# Side-chain preferences of a minibinder against a Burkholderiaceae MarR regulator

The target is a MarR family transcriptional regulator from Burkholderiaceae.

Target sequence: MDDFFSARTGHRVSETQQDSFHTMPVSELSAKQQMVMDCFDSPETLLAREDISARTNLKLSSVCGRARELLDAERLAKRGTRKCTATGKSQELLGLPVA

Starting minibinder: PPLSEEDREEIKRLLERLPPEGGELKELIEIWLRAAEEGEIDVSRESVSFKLRMLRKRIEEAQ

Co-folded model of the target and the binder:
């Protein structure tokens, strides 16, 4: 609510701000989204959702939701798989988008 | 294992140095600290190292 009104500053720049508003969310990232993004400190970092949950102490369900949002926003990308030796299941790896 | 007193104090010092924009992050880490002190979560060396690294990076970026 208040963030809505605090973004309004000058006259006649609202049209330009609207264009920027459409390309950027009203807020950049939530605290949980930021914490997830902070796990990826280099282009080479690849982590499963379980790895992110262990580092952040966020519940796995919370990590999954934030990862979905970040994948949809193209802030993260699916960049491979890793086989969990304990379960035999493939774990999807996330990383920073690279060209 | 429980969060060491040394790490707890360091995290608290770093939280006080966060820029005003870090208020949501500060709240989240404070909740985490309380849960760790009360034994409600498992605290690993990796998790502590991550919190320290994250906080230091945020403070450095604000300078």
């Amino acid at each position: 609510m208040d963030d809505f009104f605090s973004a309004r500053t000058g006259h006649r720049v609202s049209e330009t701000q609207q264009d920027s508003f459409h390309t950027m969310p009203v807020s950049e990232l939530s605290a949980k989204q930021q914490m997830v993004m902070d796990c990826f400190d280099s282009p080479e970092t690849l982590l499963a959702r379980e790895d992110i949950s262990a580092r952040t102490n966020l519940k796995l369900s919370s990590v999954c939701g934030r990862a979905r949002e970040l994948l949809d926003a193209e802030r993260l990308a699916k960049r491979g798989t890793r086989k969990c030796t304990a379960t035999g299941k493939s774990q999807e790896l996330l990383g920073l988008p690279v060209a | 294992p429980p969060l060491s007193e040394e790490d707890r104090e360091e995290i608290k010092r770093l939280l006080e140095r966060l820029p005003p924009e870090g208020g949501e992050l500060k709240e989240l880490i404070e909740i985490w600290l309380r849960a760790a002190e009360e034994g409600e979560i498992d605290v690993s060396r990796e998790s502590v190292s991550f919190k320290l690294r994250m906080l230091r990076k945020r403070i450095e970026e604000a300078q």

Every structure and outcome described here is a computational prediction rather than an experimental measurement.

## Around the target's R55 and N57

The mutant D42E+S47Q is expected to bind more weakly than the starting design, which remains the template. In the template, the binder's loop residue D42 makes a backbone hydrogen bond to target N57, while S47 on helix 3 bonds to N57 and the backbone of target R55. The mutant cannot be placed reliably on the target. Both swaps lengthen a polar side chain, so either may overreach these close partners.

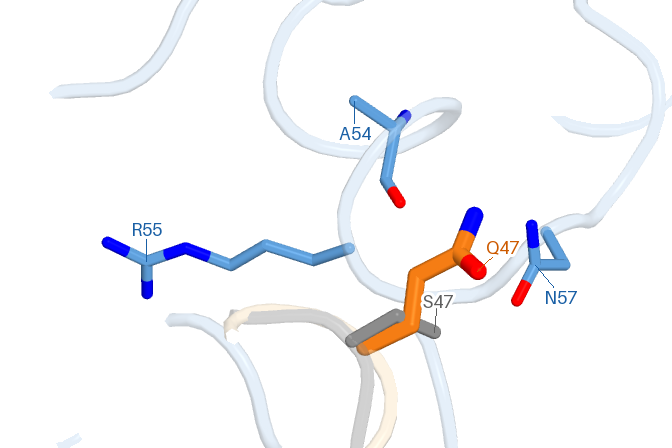
S47Q is overlaid on the template's pose near target A54, R55 and N57, with the old side chain gray, the new one orange and target residues blue. Dashes in these pictures mark polar contacts in a single prediction; only those that persist from model to model count as bonds in the text.

## The end of helix 3

P1N+R58H is expected to enhance affinity greatly and becomes the template. Binder position 1 makes no lasting contact before or after. At 58, arginine's salt bridge to target D38 gives way to a histidine that hydrogen-bonds to D38 and rests against target Q34, while binder K51 loses its bond to target N57. A compact ring that both packs and bonds plausibly suits this site, although neither swap is tested alone.

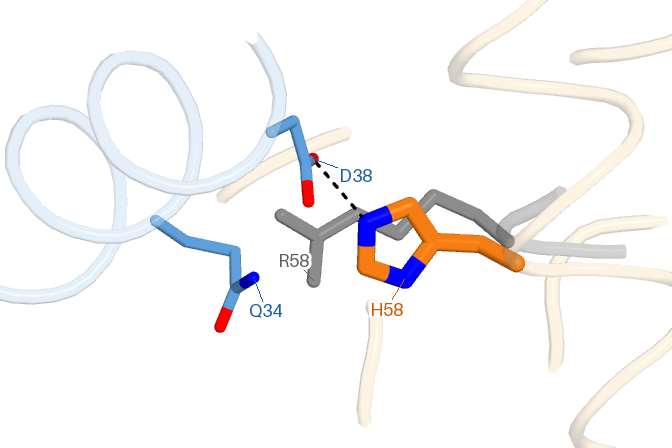
R58H is shown with target Q34 and D38.

## Helices 2 and 3 beside the target's M35

E24W+L28F is expected to be a much weaker binder and is set aside. On the template's helix 2, E24 only grazes target S30 and A31, whereas L28 lies against target A31, K32 and M35. With aromatic rings at both positions, no dependable complex emerges. The rings may be too bulky for a surface that leucine already fits.

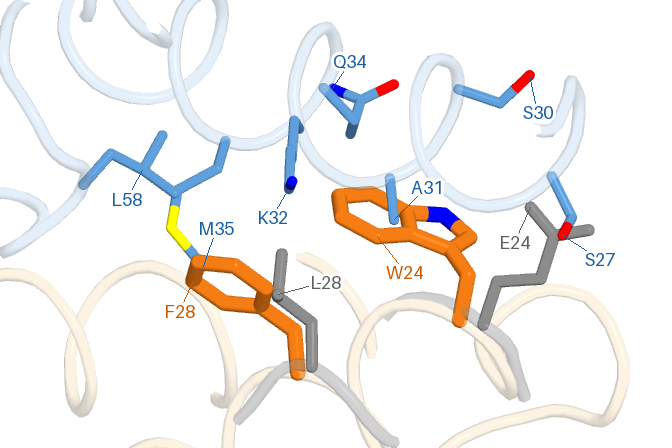
L28F and E24W are overlaid on the template's pose near target S30, A31, K32 and M35.

A large drop in affinity is expected for W32D+M54V, so the template stays. On helix 2, D32 still touches target N57 but lacks the tryptophan's hydrogen bond to it. On helix 3, V54 keeps methionine's contact with target D38 but no longer reaches target M35. Binder R53 gains contacts with target D38 and D41, while binder D42 and K51 lose their bonds to target N57 and T56, respectively. The smaller side chains probably cover too little of the target.

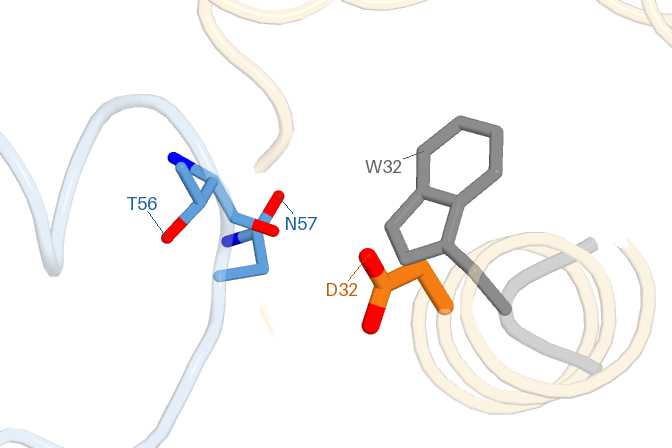
W32D is shown with target T56 and N57.

E46K+F50Y is expected to reduce affinity sharply and is not kept. Both positions lie on the binder's helix 3, where E46 forms a salt bridge with target R55 and F50 nestles among target M35, D38, C39, R55 and T56. The mutant's placement is uncertain. Lysine would set a positive charge against R55, and tyrosine would push a hydroxyl into a close-packed site, so either could be responsible.

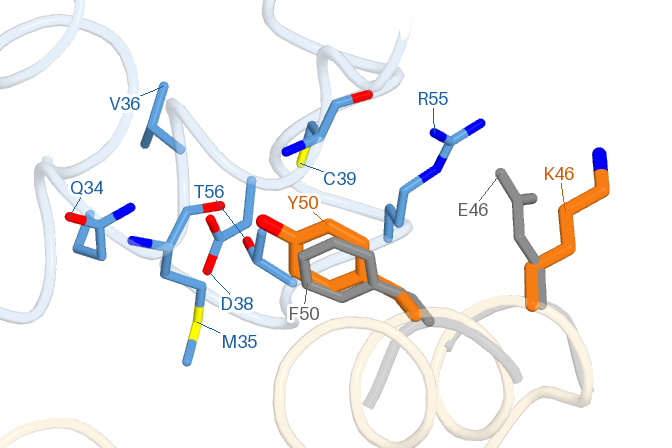
F50Y and E46K are overlaid on the template's pose near target M35, D38, C39, R55 and T56.

## The target's backbone at A54 and R55

The single swap S47N is expected to make a stronger binder, and it joins the template. Serine bonds to target N57 and the backbone of target R55. Asparagine bonds to the backbones of both target A54 and R55 and packs against N57, while binder K51 gains contact with target M35. The short amide appears to have the right reach for the exposed backbone at the end of this target helix.

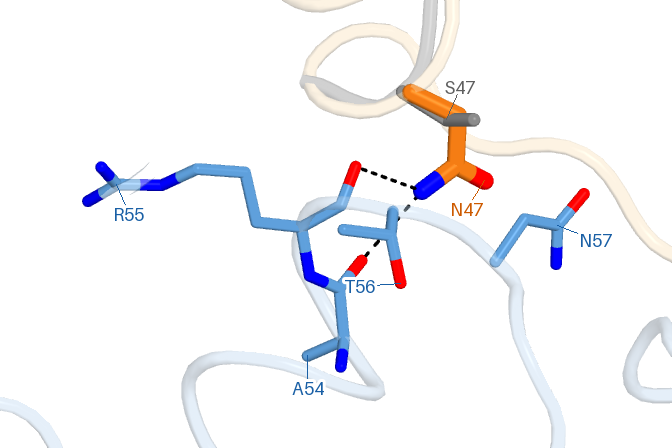
S47N is shown near target A54, R55, T56 and N57, with the previous binder overlaid on the new pose.

For E46M+N47W, the expectation is far weaker binding, and the template is retained. No credible pose is found. Methionine cannot reproduce the salt bridge from binder E46 to target R55, and tryptophan is much larger than N47 and lacks its amide. This part of the target seems to favor polar partners over added hydrophobic bulk.

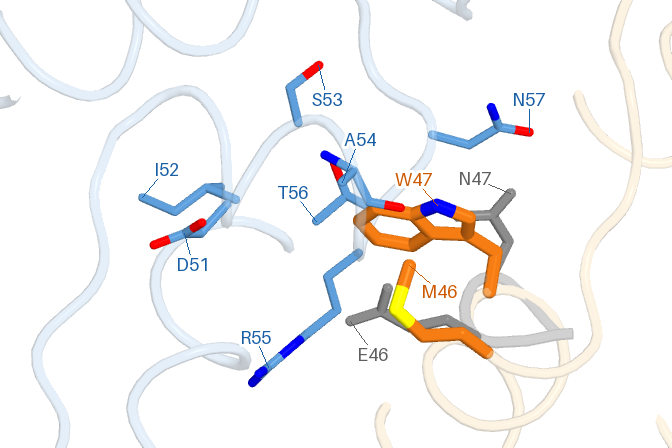
N47W and E46M are overlaid on the template's pose near target A54, R55, T56 and N57.

## Helix 2 near the target's A31, with partners on helix 3

E24Q+A35I is expected to lower affinity substantially and is dropped. In the current template, binder E24 hydrogen-bonds to the backbone of target A31, and binder A35 has no persistent target contact. The mutant has no well-defined pose. Glutamine could still hydrogen-bond, so the contacts do not readily explain the loss. The missing charge may matter, or isoleucine may disturb the binder's own packing.

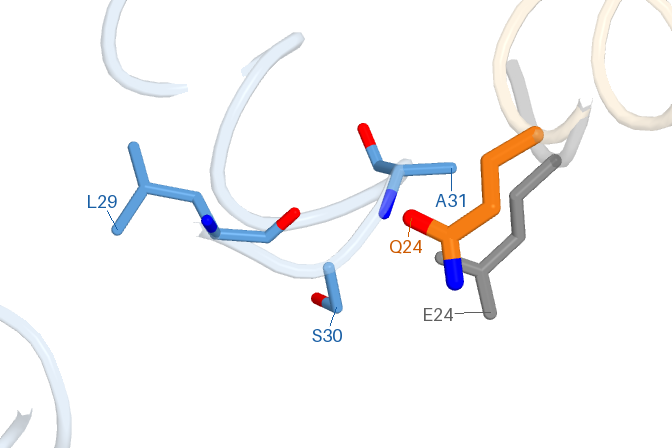
E24Q is overlaid on the template's pose near target L29, S30 and A31.

E24Y+M54Y is likewise expected to be a far weaker binder, leaving the template unchanged. The swaps remove the carboxylate that meets the backbone of target A31 and the flexible methionine that lies across target M35 and D38. The resulting complex is too uncertain to interpret, but a rigid tyrosine may fit poorly at either site.

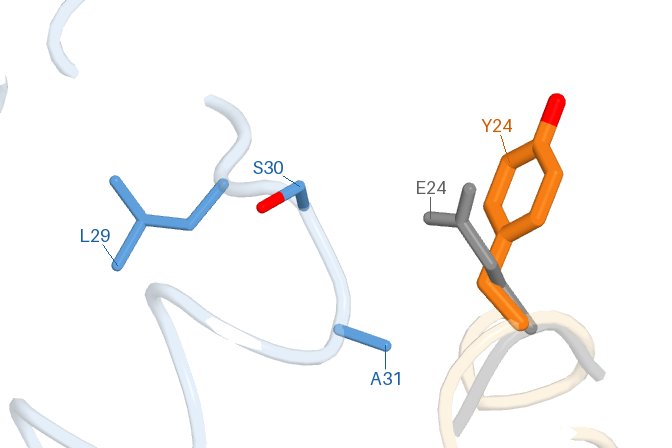
E24Y is overlaid on the template's pose near target L29, S30 and A31.

With E24H+F50I, affinity is expected to fall steeply, and neither swap is adopted. Again no trustworthy pose emerges. Histidine may not preserve the bond from binder E24 to target A31. Isoleucine is hydrophobic but lacks the broad, flat ring with which binder F50 spans the surface between target M35 and T56.

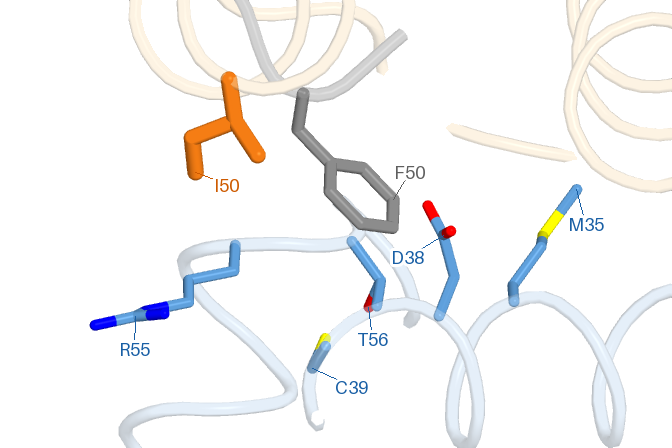
F50I is shown with target M35, D38, C39, R55 and T56.

L28F+E46Q is expected to reduce affinity markedly and is discarded. The template's L28 now touches target F4 as well as A31, K32 and M35, and its E46 both packs against and pairs with target R55. The mutant's position on the target is unresolved. Phenylalanine may crowd the leucine site, while glutamine keeps glutamate's shape but forfeits the salt bridge. L28F has now appeared in two unfavorable pairs, though never alone.

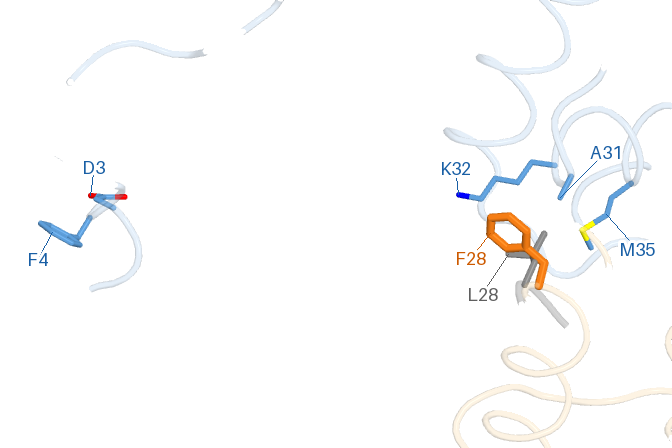
L28F is shown with target F4, A31, K32 and M35.

A much weaker binder is also expected from A35G+E46R, so the template holds. The mutant yields no reliable complex. Arginine at binder position 46 would repel target R55, which fits the losses seen whenever that glutamate is replaced. Binder A35 has no regular target contact, but glycine could loosen helix 2 and contribute indirectly.

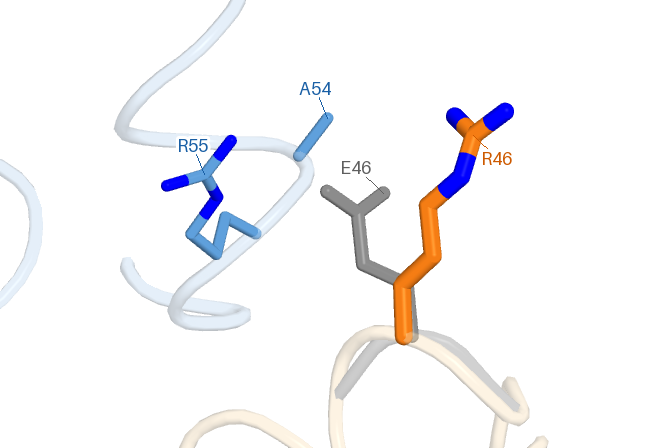
E46R is overlaid on the template's pose near target A54 and R55.

## The rim of the interface and beyond

I29V is expected to leave affinity essentially unchanged and is not carried forward. Isoleucine and valine at this helix 2 position both only brush target M35, so losing a methyl group appears to cost little. Binder N47 gains a hydrogen bond to target N57, without an evident net benefit.

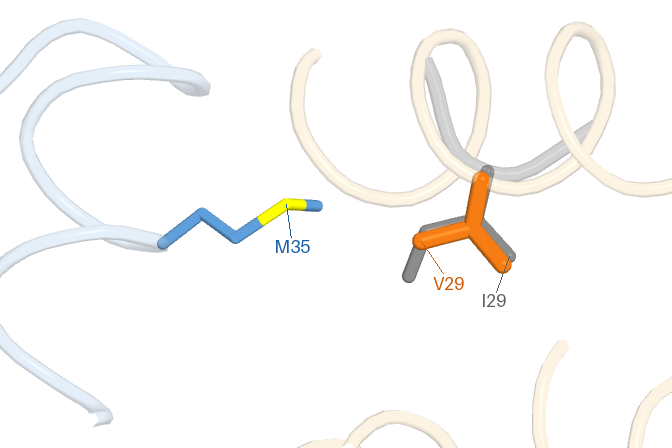
I29V is shown with target M35.

No appreciable change in affinity is expected from R17Q, and the template keeps its arginine. Neither side chain at this helix 1 position engages the target, which probably explains why the charge is dispensable.

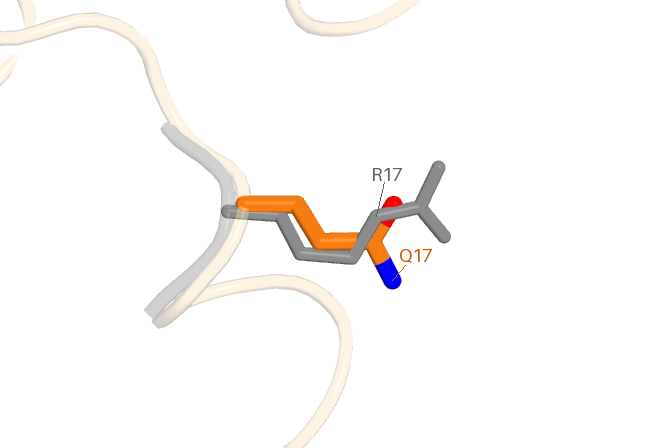
R17Q is shown with no target residue close enough to be drawn.

K12R+G22L is expected to enhance affinity, and the mutant becomes the template. Neither binder position, 12 on helix 1 or 22 in the following loop, holds a contact with the target before or after. Elsewhere, binder I29 now packs against target M35, and binder K57 loses a salt bridge to target D38. A subtle repositioning of helix 2 is possible, but the contacts establish neither the cause nor which swap matters.

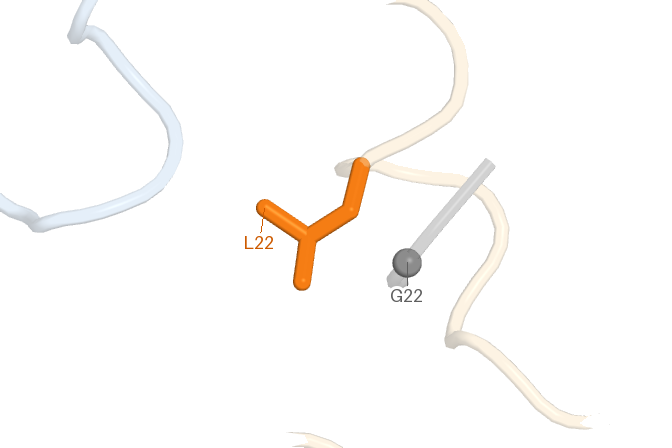
G22L is shown with no target residue near enough to appear.

## Between the target's F4 and N57

W32Q+K51R is expected to be a weaker binder and is not retained. Binder W32 lies against target F4 and N57, whereas Q32 touches target M35 and bonds to the backbone of target T56. Binder R51 keeps lysine's bond to that backbone and adds one to N57, but gives up contact with M35. Binder I41 comes to touch N57, while binder E46 and N47 lose their packing against target R55 and N57, respectively. The added hydrogen bonds apparently do not make up for the lost packing.

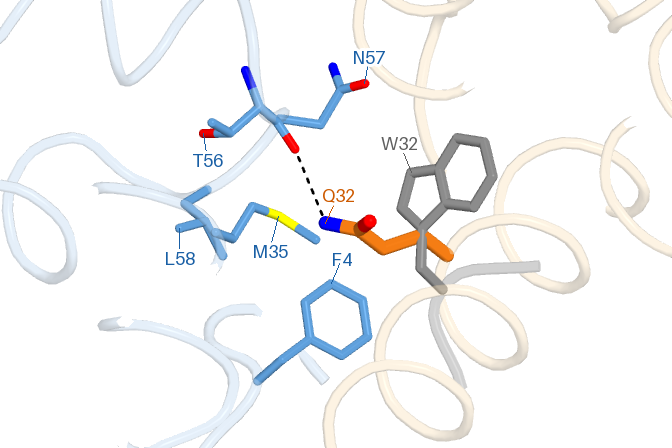
W32Q is shown with target F4, M35, T56 and N57.

## What the target wants from a binder

The best design carries P1N, K12R, G22L, S47N and R58H. It has a confidently modelled interface and is expected to bind much more strongly than the starting design.

Best design: NPLSEEDREEIRRLLERLPPELGELKELIEIWLRAAEEGEIDVSRENVSFKLRMLRKHIEEAQ

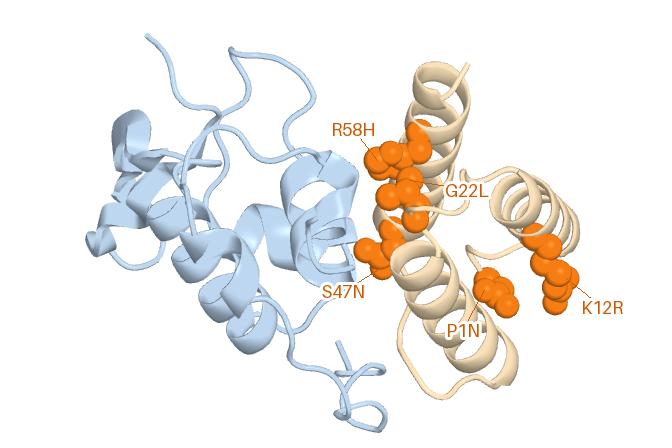
The whole complex is shown with the target pale blue, the binder pale orange and side chains that differ from the start as orange spheres.

The predictions favor hydrophobic cover for target M35, supplied by binder L25, L28, I29, F50 and M54. Phenylalanine at 50 is central, reaching across to target C39, R55 and T56. Alongside it, the favored residues are leucine at 28, flexible methionine at 54 and tryptophan at 32, whose broad ring meets target F4 and N57.

Around this core, the predictions favor polar side chains of matched length and charge. Binder E46 pairs with target R55, N47 bonds to the backbones of target A54 and R55, K51 bonds to the backbone of target T56, and H58 meets target Q34 and D38. Binder D42 is best left in place beside target N57, as is binder E24, since every mutant replacing it is expected to bind far more weakly. Binder positions 17 and 29 tolerate the mild swaps tried.

The predictions disfavor a neutral or positive residue at binder position 46, side chains larger than asparagine at 47, phenylalanine at 28, small or polar residues at 32, and the replacements tried at 50 and 54. These cautions all come from paired swaps, so the share of each position remains an inference. Among the favorable swaps, only S47N is shown to raise predicted affinity on its own.